The target is the NIF system FeS cluster assembly NifU C-terminal domain-containing protein: MLERIERALDQIRPAIRMDGGEVEVVSFDPETGLVTVRMQGACGGCPLSTLTLKMGIERALRSQVPEVKAVQAEF
The starting design is an antibody Fv, heavy chain then light, numbered sequentially along each chain: VH: EVKLEESGGGLVQPGGSMKLSCVASGFTSGLYQVNWVRQSPEKGLEWVAEIDLSFINPVTYYAESVKGRFTISSDKSKRSVYLQMNNLRAEDTGIYFCSLILKDFSYWGQGTLVTVSS VL: QAVVTQESALTTSPGETVTLTCRSSTGAITTSDYANWVQEKPDHLFTGLIGGTSNRVPGVPARFSGSLIGDKAALTITGAQTDDEAIYFCALITIDHIVFGGGTKLTVL

Modelled complex:
Amino acid sequence: MLERIERALDQIRPAIRMDGGEVEVVSFDPETGLVTVRMQGACGGCPLSTLTLKMGIERALRSQVPEVKAVQAEF
Amino acid sequence: EVKLEESGGGLVQPGGSMKLSCVASGFTSGLYQVNWVRQSPEKGLEWVAEIDLSFINPVTYYAESVKGRFTISSDKSKRSVYLQMNNLRAEDTGIYFCSLILKDFSYWGQGTLVTVSS
Amino acid sequence: QAVVTQESALTTSPGETVTLTCRSSTGAITTSDYANWVQEKPDHLFTGLIGGTSNRVPGVPARFSGSLIGDKAALTITGAQTDDEAIYFCALITIDHIVFGGGTKLTVL
Repeated sequence: MLERIERALDQIRPAIRMDGGEVEVVSFDPETGLVTVRMQGACGGCPLSTLTLKMGIERALRSQVPEVKAVQAEF
Repeated sequence: EVKLEESGGGLVQPGGSMKLSCVASGFTSGLYQVNWVRQSPEKGLEWVAEIDLSFINPVTYYAESVKGRFTISSDKSKRSVYLQMNNLRAEDTGIYFCSLILKDFSYWGQGTLVTVSS
Repeated sequence: QAVVTQESALTTSPGETVTLTCRSSTGAITTSDYANWVQEKPDHLFTGLIGGTSNRVPGVPARFSGSLIGDKAALTITGAQTDDEAIYFCALITIDHIVFGGGTKLTVL
């Protein structure tokens, strides 16, 4: 499961890195479909919003991994 | 300063086609989404389409009222987004805005008028 | 799809505090609806004010604030100015579409 989630995130990682950030998968809860990610680097304080980044991550995951229902972020 | 500039509006007959353009400048993030929003006296503000340019392969979304008739696309090298509108109807008449509508903020262009009339 | 409802018009005076509200037909508005507030002035000049319920867009005056009040999203103008006379739209954002309210015309007399 986590490998599929990592591959799905690769669609948005170049954009995150362009802003000086990184994203890593922390966990997946199969009961709720909740993915927890950690956002790091300059994008943790990025002027583009944490919420916009979270939306993009959620789109990447839910389009490619149907088991994912929600995303939350740790900083 | 973020600037969005729309062009390509005009008068068109029902059943016709038109392509709108949006040039964005002053926005340097890799994470962005561009939207087309239209305004009419009858319906107010209506979201039309989005392209999420944050992805290697851009992701698109459409309002049900335009799905199958409108196509949003981009040319990142020109910092441009396009709205191809086919099989136009009178109800598509309105001022079309190109907008960066993000969860935390929005930036708007000046709009371009599209009139669909015999 | 949700219908987003706003007051059609409100009147205030310079220096007063006024609150505009935004309601969803599908239930209470939460932070997961990412409420946005946008100001329209003549001629079709749109300016984003608030996003993500309460985050002020850079450069927007501090008198504008966003919040949730009960089941609604709210835009509060603390110390209204005559140039705040405008139409204010709220928008709710989902993963695959955006829904705009009908707009509130704010008059400042």
Nothing here was tested in the laboratory; the structures and every effect on binding are model predictions.

Trial 1 makes the substitutions heavy G30Y/L31E in the starting design. The pair is predicted to bind worse, and the starting design remains the running best. Before the change, the backbone of heavy G30 hydrogen-bonds to target D19, while heavy L31 rests against target I12 and L53. The model places neither new side chain with confidence, so their contacts are unknown. A likely problem is the acidic glutamate, which suits a greasy site poorly and lies near another acid, D19.

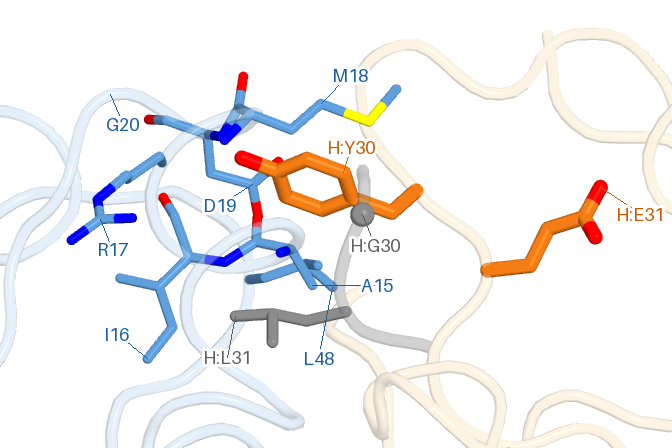
Heavy G30Y and L31E laid onto the earlier design's pose, with target A15, M18 and D19 among the residues drawn; the old side chains are gray, the new ones orange and the target's residues blue. The close-ups each come from a single predicted structure, whose polar contacts are dashed; the discussion ignores those that don't recur across predictions.

Trial 2 tests heavy L31K alone. It is predicted to destabilize the complex strongly, and the starting design stays in place. Heavy L31 covers target I12 and L53, both hydrophobic; the lysine has no reliable modelled position. With no second substitution to share the blame, the predicted loss belongs to this change, probably because a charged side chain gives up the hydrophobic contact.

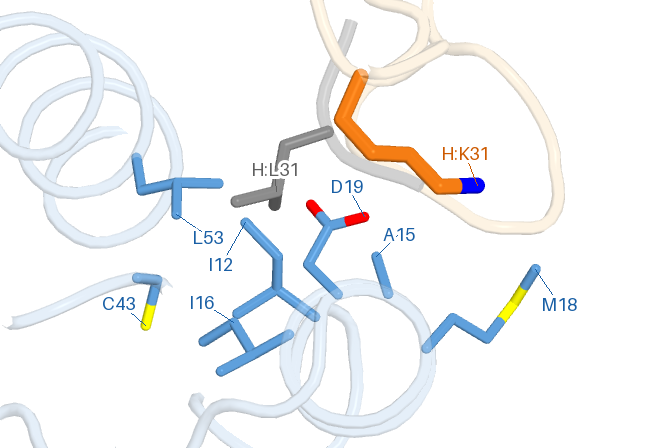
Heavy L31K, with target I12, A15, D19 and L53 among the residues drawn.

Trial 3 combines heavy S29F/L31V. This variant scores far below the running best and is dropped. In the starting design, heavy S29 hydrogen-bonds to target D19, and heavy L31 packs against I12 and L53. Neither replacement is placed confidently. Phenylalanine cannot repeat the serine side chain's hydrogen bonding, and valine is shorter than leucine; either could contribute, and the trial does not separate them.

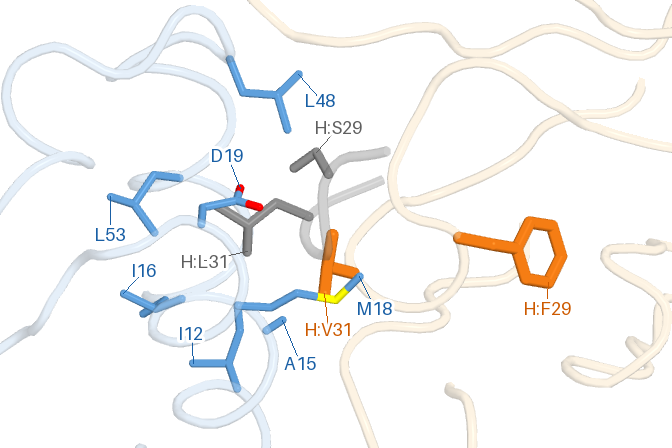
Heavy S29F and L31V laid onto the earlier design's pose, with target I12, M18, D19 and L53 among the residues drawn.

Trial 4 carries heavy L31D/N57Y. It is predicted to bind far worse, so the starting design is kept. Heavy L31 loses its known packing on target I12 and L53, and heavy N57 begins with a backbone hydrogen bond to target Q11. The new arrangement is too uncertain to read at both positions. Aspartate is a poor match for the hydrophobic patch, though the share due to N57Y is unknown.

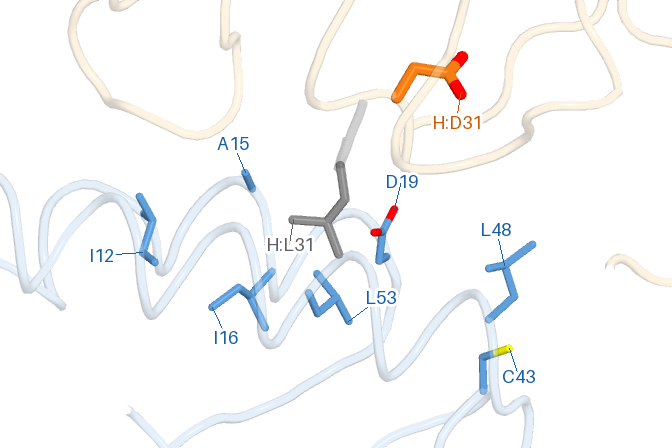
Heavy L31D, with target I12, A15, D19 and L53 among the residues drawn.

Trial 5 introduces heavy L31R/Q33D. The pair scores below the running best, which does not change. Here too a charged residue replaces the leucine that packs on target I12 and L53. Heavy Q33 makes only slight contact with target T52 and R59 beforehand. Neither new side chain has a dependable position, and the likeliest cost is putting arginine's charge where a hydrophobic side chain had been.

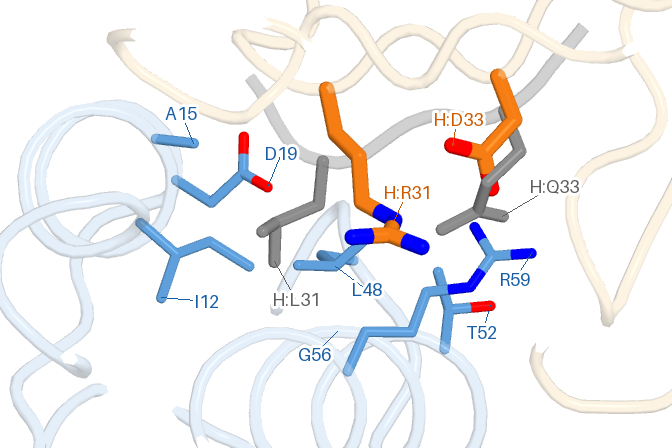
Heavy L31R and Q33D, with target I12, L53, T52 and R59 among the residues drawn.

Trial 6 makes one substitution, heavy S29R. It is predicted to bind better and becomes the running best. The serine's hydrogen bond to target D19 gives way to light contact with M18 and D19. Elsewhere, the heavy L31 backbone gains a hydrogen bond to D19 and heavy D104 gains one to T52, while heavy Y61 loses its hydrogen bond to R59, the heavy K103 backbone loses one to T52, and light I95 leaves M55. Arginine's positive charge near acidic D19 may help, but these mixed contacts do not settle the matter.

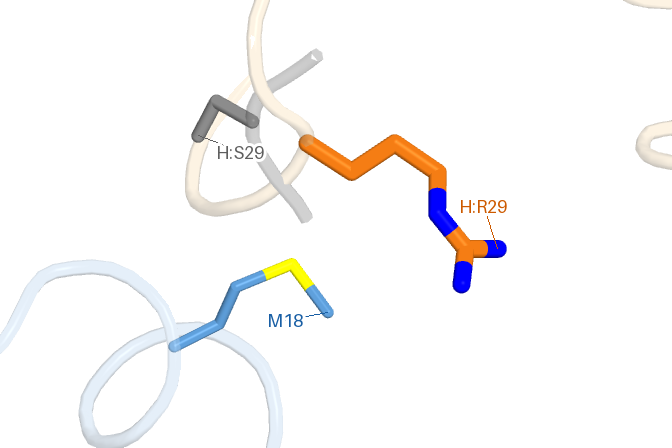
Heavy S29R, with the old binder laid onto the new pose and target M18 drawn.

Trial 7 adds heavy G30F/light S32I to the S29R design. The result is predicted to bind far worse, and S29R remains the running best. Heavy G30 sits close to target A15, M18 and D19 with only light contact; light S32 has no lasting contact with the target. Neither new side chain is modelled confidently. Phenylalanine may simply be too large for the space glycine occupies, although the light-chain change was not tested separately.

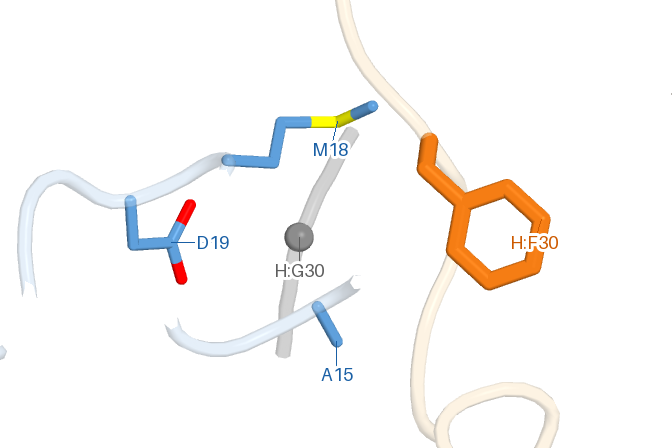
Heavy G30F laid onto the earlier design's pose, with target A15, M18 and D19 drawn.

Trial 8 replaces an aromatic residue with a larger one, heavy F55W. It scores below the running best and is not carried forward. Phenylalanine packs on target Q11, I12 and A60; tryptophan keeps Q11 and A60, reaches Q64, and loses I12. The added bulk probably costs more at I12 than it gains at the polar Q64.

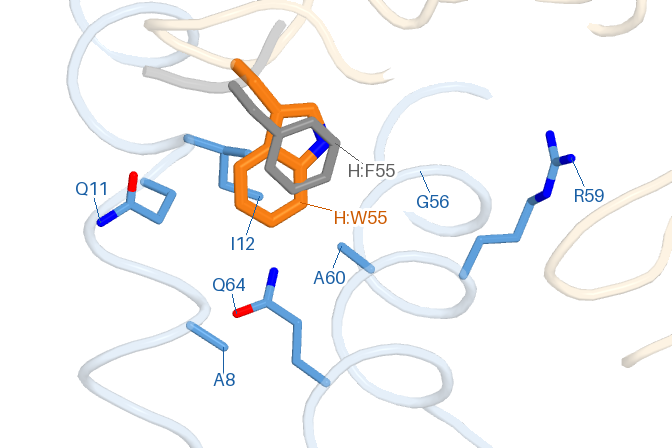
Heavy F55W, with target Q11, I12, A60 and Q64 among the residues drawn.

Trial 9 pairs heavy F55L/light A35V. It is predicted to stabilize the complex and becomes the running best. Heavy L55 keeps the contacts with target Q11, I12 and A60 and adds G56, whereas light residue 35 has no steady target contact before or after. The pose also shifts: heavy R29 now packs on D19, heavy Y32 packs on T52, and the heavy Q33 side chain hydrogen-bonds to the T52 backbone, but heavy L31 loses I12, A15 and its backbone hydrogen bond to D19. The smaller leucine may fit this surface more easily, but the two substitutions were not separated.

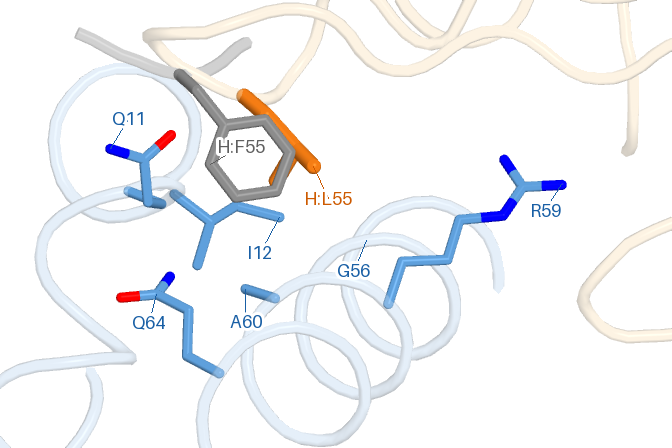
Heavy F55L, with target Q11, I12, G56 and A60 among the residues drawn.

Trial 10 tests light G52R. This substitution is predicted to bind far worse, and the running best stands. Glycine only grazes target L48 and L51; arginine packs on L51 and hydrogen-bonds to the P47 backbone. Heavy F105 also gains packing on L48, but heavy Q33 loses its hydrogen bond to the T52 backbone, heavy L102 leaves L51, and heavy K103 leaves S49. Arginine's bulk may disturb the neighboring heavy-chain contacts, though the contacts alone do not explain so large a drop.

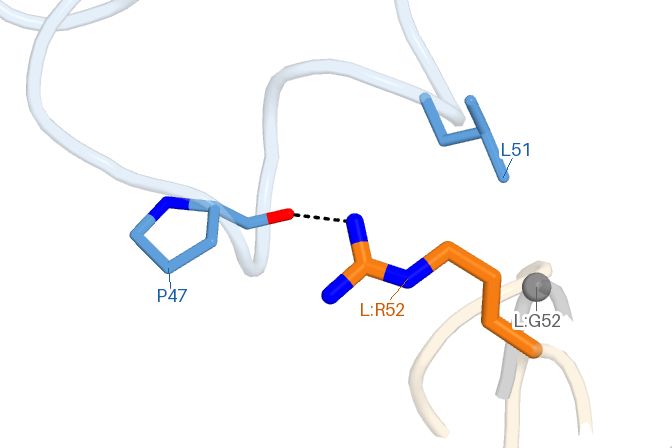
Light G52R, with target P47 and L51 drawn.

Trial 11 brings in heavy R29Y/K103S. The double variant scores below the running best and is set aside. Heavy R29 had packed on target D19 and formed a salt bridge with it; tyrosine keeps only the packing. Heavy K103 gives up packing on S49 and its backbone hydrogen bond to T52, while serine stays against T52 and forms a side-chain hydrogen bond there. Light I95 gains R62, and heavy L102 loses L51. Losing the charge pairing at D19 is a plausible cost, but K103S may matter as well.

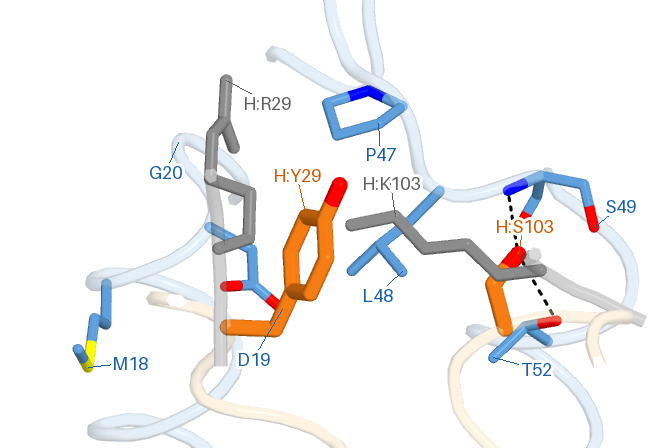
Heavy R29Y and K103S, with target D19, S49 and T52 among the residues drawn.

Trial 12 changes two charged residues, heavy R29N/E50A. It is predicted to bind better and takes over as the running best. Each substitution removes a salt bridge, R29 with target D19 and E50 with target R59. Heavy N29 touches M18 and D19 only lightly, and A50 has no steady target contact. The pose moves: heavy L31 again packs on I12 and A15, and the heavy G30 backbone hydrogen-bonds to D19, at the expense of heavy Y32 on T52, the heavy Q33 hydrogen bond to the T52 backbone, and heavy L55 on G56. Recovered hydrophobic contact at L31 may outweigh the lost charge pairs; which substitution matters more is unresolved.

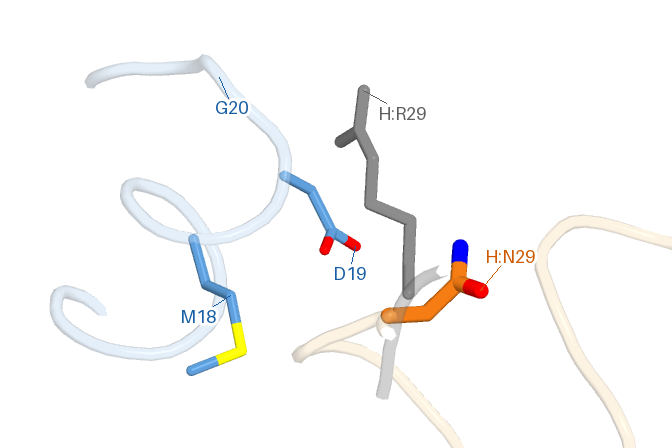
Heavy R29N, with target M18, D19 and G20 drawn.

Trial 13 swaps in heavy L31F/light Y34V. It scores far below the running best, which is retained. Heavy L31 packs on target I12, A15, I16, D19 and L53, with a backbone hydrogen bond to D19. Phenylalanine keeps that packing and adds T52, but the hydrogen bond is gone. Light V34 still touches L51 but loses M55, and heavy K103 loses T50, while heavy Q33 gains a hydrogen bond to R59. Valine's smaller size fits the lost M55 contact, but the contacts do not show which change does the most harm.

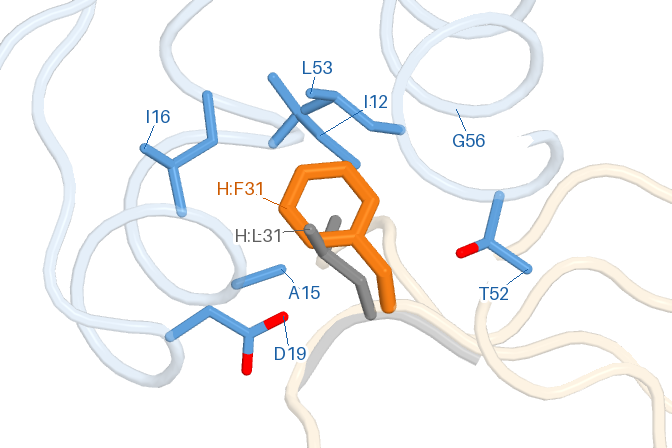
Heavy L31F, with target I12, A15, D19, T52 and L53 among the residues drawn.

Trial 14 replaces two isoleucines, light I93R/I95E. The pair is predicted to destabilize the complex severely and goes no further. Light I93 packs on target L51 and M55, and R93 keeps only L51. Light I95 packs on E58 and R59; E95 moves to M55, keeps the backbone hydrogen bond to R59, and sits near E58, an acid like itself. Heavy Y61 gains a hydrogen bond to R59, but the heavy G30 backbone loses D19, and heavy K103 loses T50 and a backbone pairing with T52. Repulsion between the two acids is a reasonable suspect, alongside the charge placed at 93.

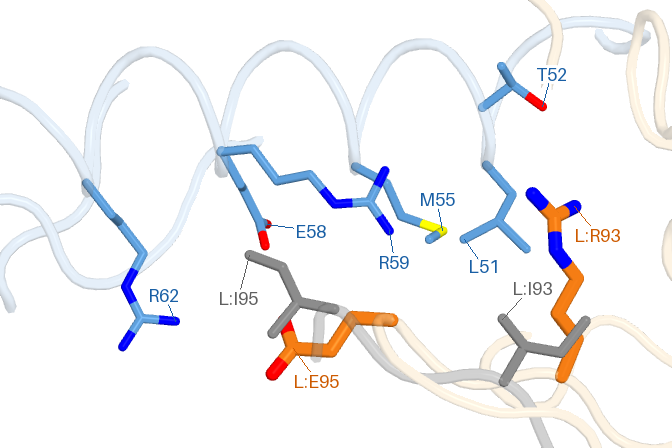
Light I93R and I95E, with target L51, M55, E58 and R59 among the residues drawn.

Trial 15 installs heavy G30N/L55Y. Its predicted binding is far worse, so the running best holds. Locally, contacts increase: N30 keeps the backbone hydrogen bond to target D19, adds a side-chain one, and packs on A15 and M18; Y55 retains Q11, I12 and A60, adds G56, and hydrogen-bonds to the G56 backbone. Heavy Q33 also gains a hydrogen bond to R59. Against this, heavy D52 loses packing on R59, and heavy N57 loses its contacts with Q11. The larger side chains may push those neighbors away, but the contacts do not account for the size of the fall.

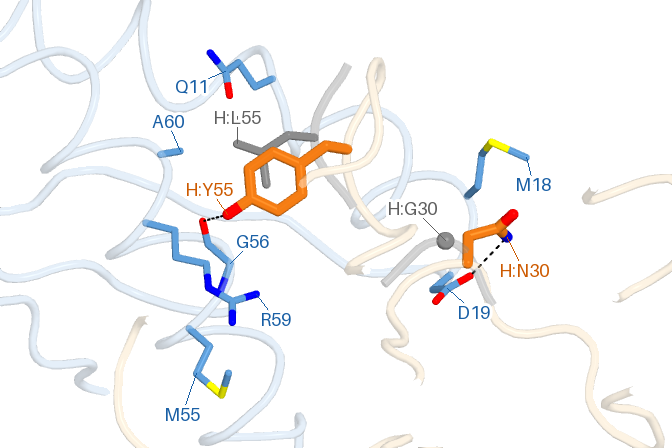
Heavy G30N and L55Y, with target Q11, D19, G56 and A60 among the residues drawn.

Trial 16 takes heavy N29Y/light Y34F. Together they score far below the running best and are discarded. Heavy N29 lies lightly against target M18 and D19, and light Y34 packs on L51 and M55. Since neither replacement has a trustworthy position, the contacts cannot explain the result. One possibility is that tyrosine is too bulky at heavy 29; phenylalanine at light 34 loses only a hydroxyl group, but its effect was not isolated.

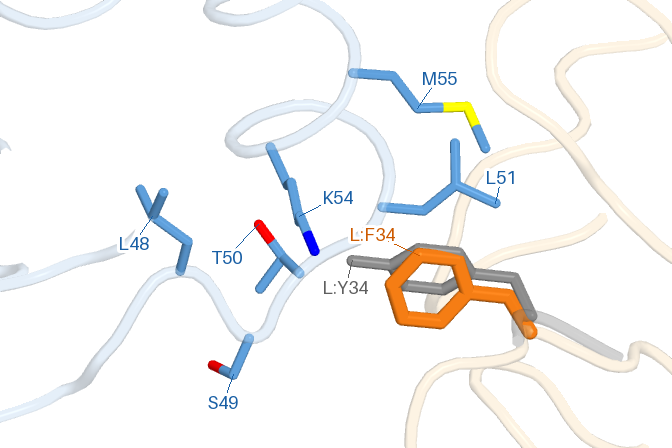
Light Y34F laid onto the earlier design's pose, with target L51 and M55 among the residues drawn.

Trial 17 applies heavy L31P/S54G. The combination is predicted to bind far worse and is rejected. Heavy L31 has broad packing on target I12, A15, I16, D19 and L53 plus its backbone hydrogen bond to D19, and heavy S54 packs on I12. No reliable placement is available for either new residue. Proline lacks the backbone N–H of other residues and has a smaller side chain than leucine, so a loss at 31 is plausible, with S54G a possible contributor.

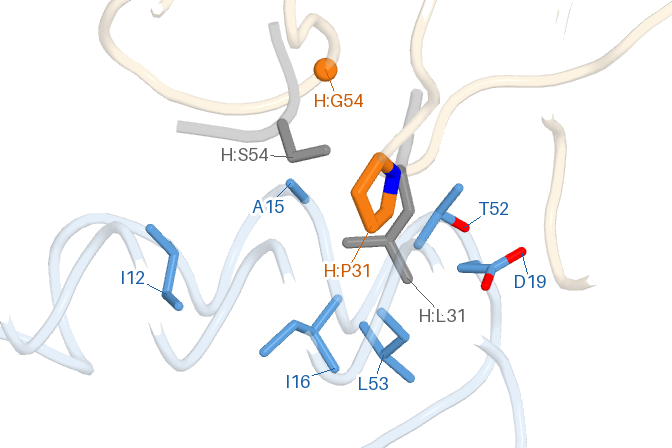
Heavy L31P and S54G, with target I12, A15, D19 and L53 among the residues drawn.

Trial 18 strips two side chains back with heavy N29G/L31G. It too is predicted to bind far worse, leaving the running best unchanged. Residue 29 still touches target M18 and D19 lightly, but G31 keeps only faint contact with A15, D19, T52 and L53. Heavy D104 gains several hydrogen bonds to T52, as heavy K103 loses its own there and its packing on T50. The missing leucine side chain is the likeliest cause, since polar gains elsewhere do not make up for it.

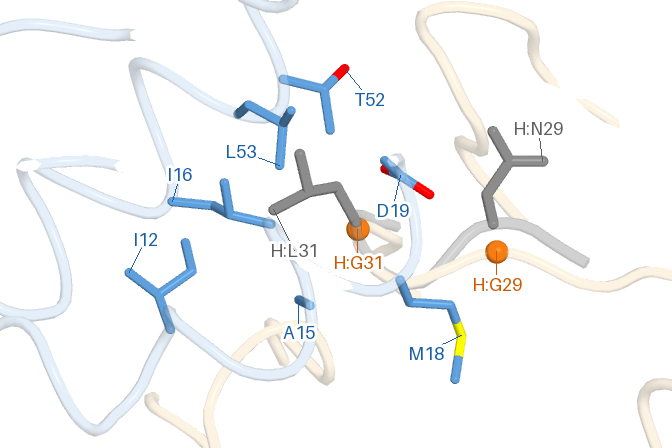
Heavy N29G and L31G, with target I12, A15, D19 and L53 among the residues drawn.

The overall best is therefore the design from trial 12, which is predicted to bind far better than the start. It carries heavy S29N, E50A and F55L with light A35V: VH: EVKLEESGGGLVQPGGSMKLSCVASGFTNGLYQVNWVRQSPEKGLEWVAAIDLSLINPVTYYAESVKGRFTISSDKSKRSVYLQMNNLRAEDTGIYFCSLILKDFSYWGQGTLVTVSS VL: QAVVTQESALTTSPGETVTLTCRSSTGAITTSDYVNWVQEKPDHLFTGLIGGTSNRVPGVPARFSGSLIGDKAALTITGAQTDDEAIYFCALITIDHIVFGGGTKLTVL

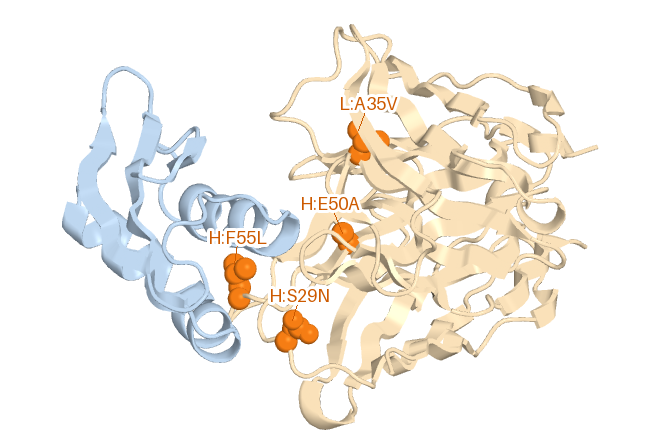
The whole final complex, with the target pale blue, the binder pale orange, and the side chains that differ from the start shown as orange spheres.

For this target, the predictions favor a hydrophobic center with selective polar contacts around it. Heavy 31 is the clearest case: leucine reaches I12, A15, I16 and L53, and none of the eight replacements tried improves on it. Lysine fails alone; the others were tested with partners. At heavy 55, leucine is the favored choice against Q11, I12 and A60. Tryptophan does worse alone than phenylalanine, while the evidence for leucine and against tyrosine comes from paired changes.

Near D19, heavy 30 is best left as glycine, though every larger residue there was tested in company. Heavy 29 accepts arginine or asparagine, and phenylalanine, tyrosine and glycine appear only in losing pairs. A salt bridge is not always worth preserving: those made by heavy R29 and E50 disappear together in a predicted improvement, while heavy D52 still pairs with R59.

On the light chain, the predictions favor keeping Y34 and I93 against L51 and M55, and I95 beside E58 and R59. An acid near E58 is best avoided, with the caution that these positions were changed only in pairs. Light 52 should stay glycine, since arginine alone is costly despite its new contacts. Heavy I56 and N57 at Q11, and K103 and D104 along L51 and T52, complete the interface and are sensible to preserve, although no trial isolates any of them.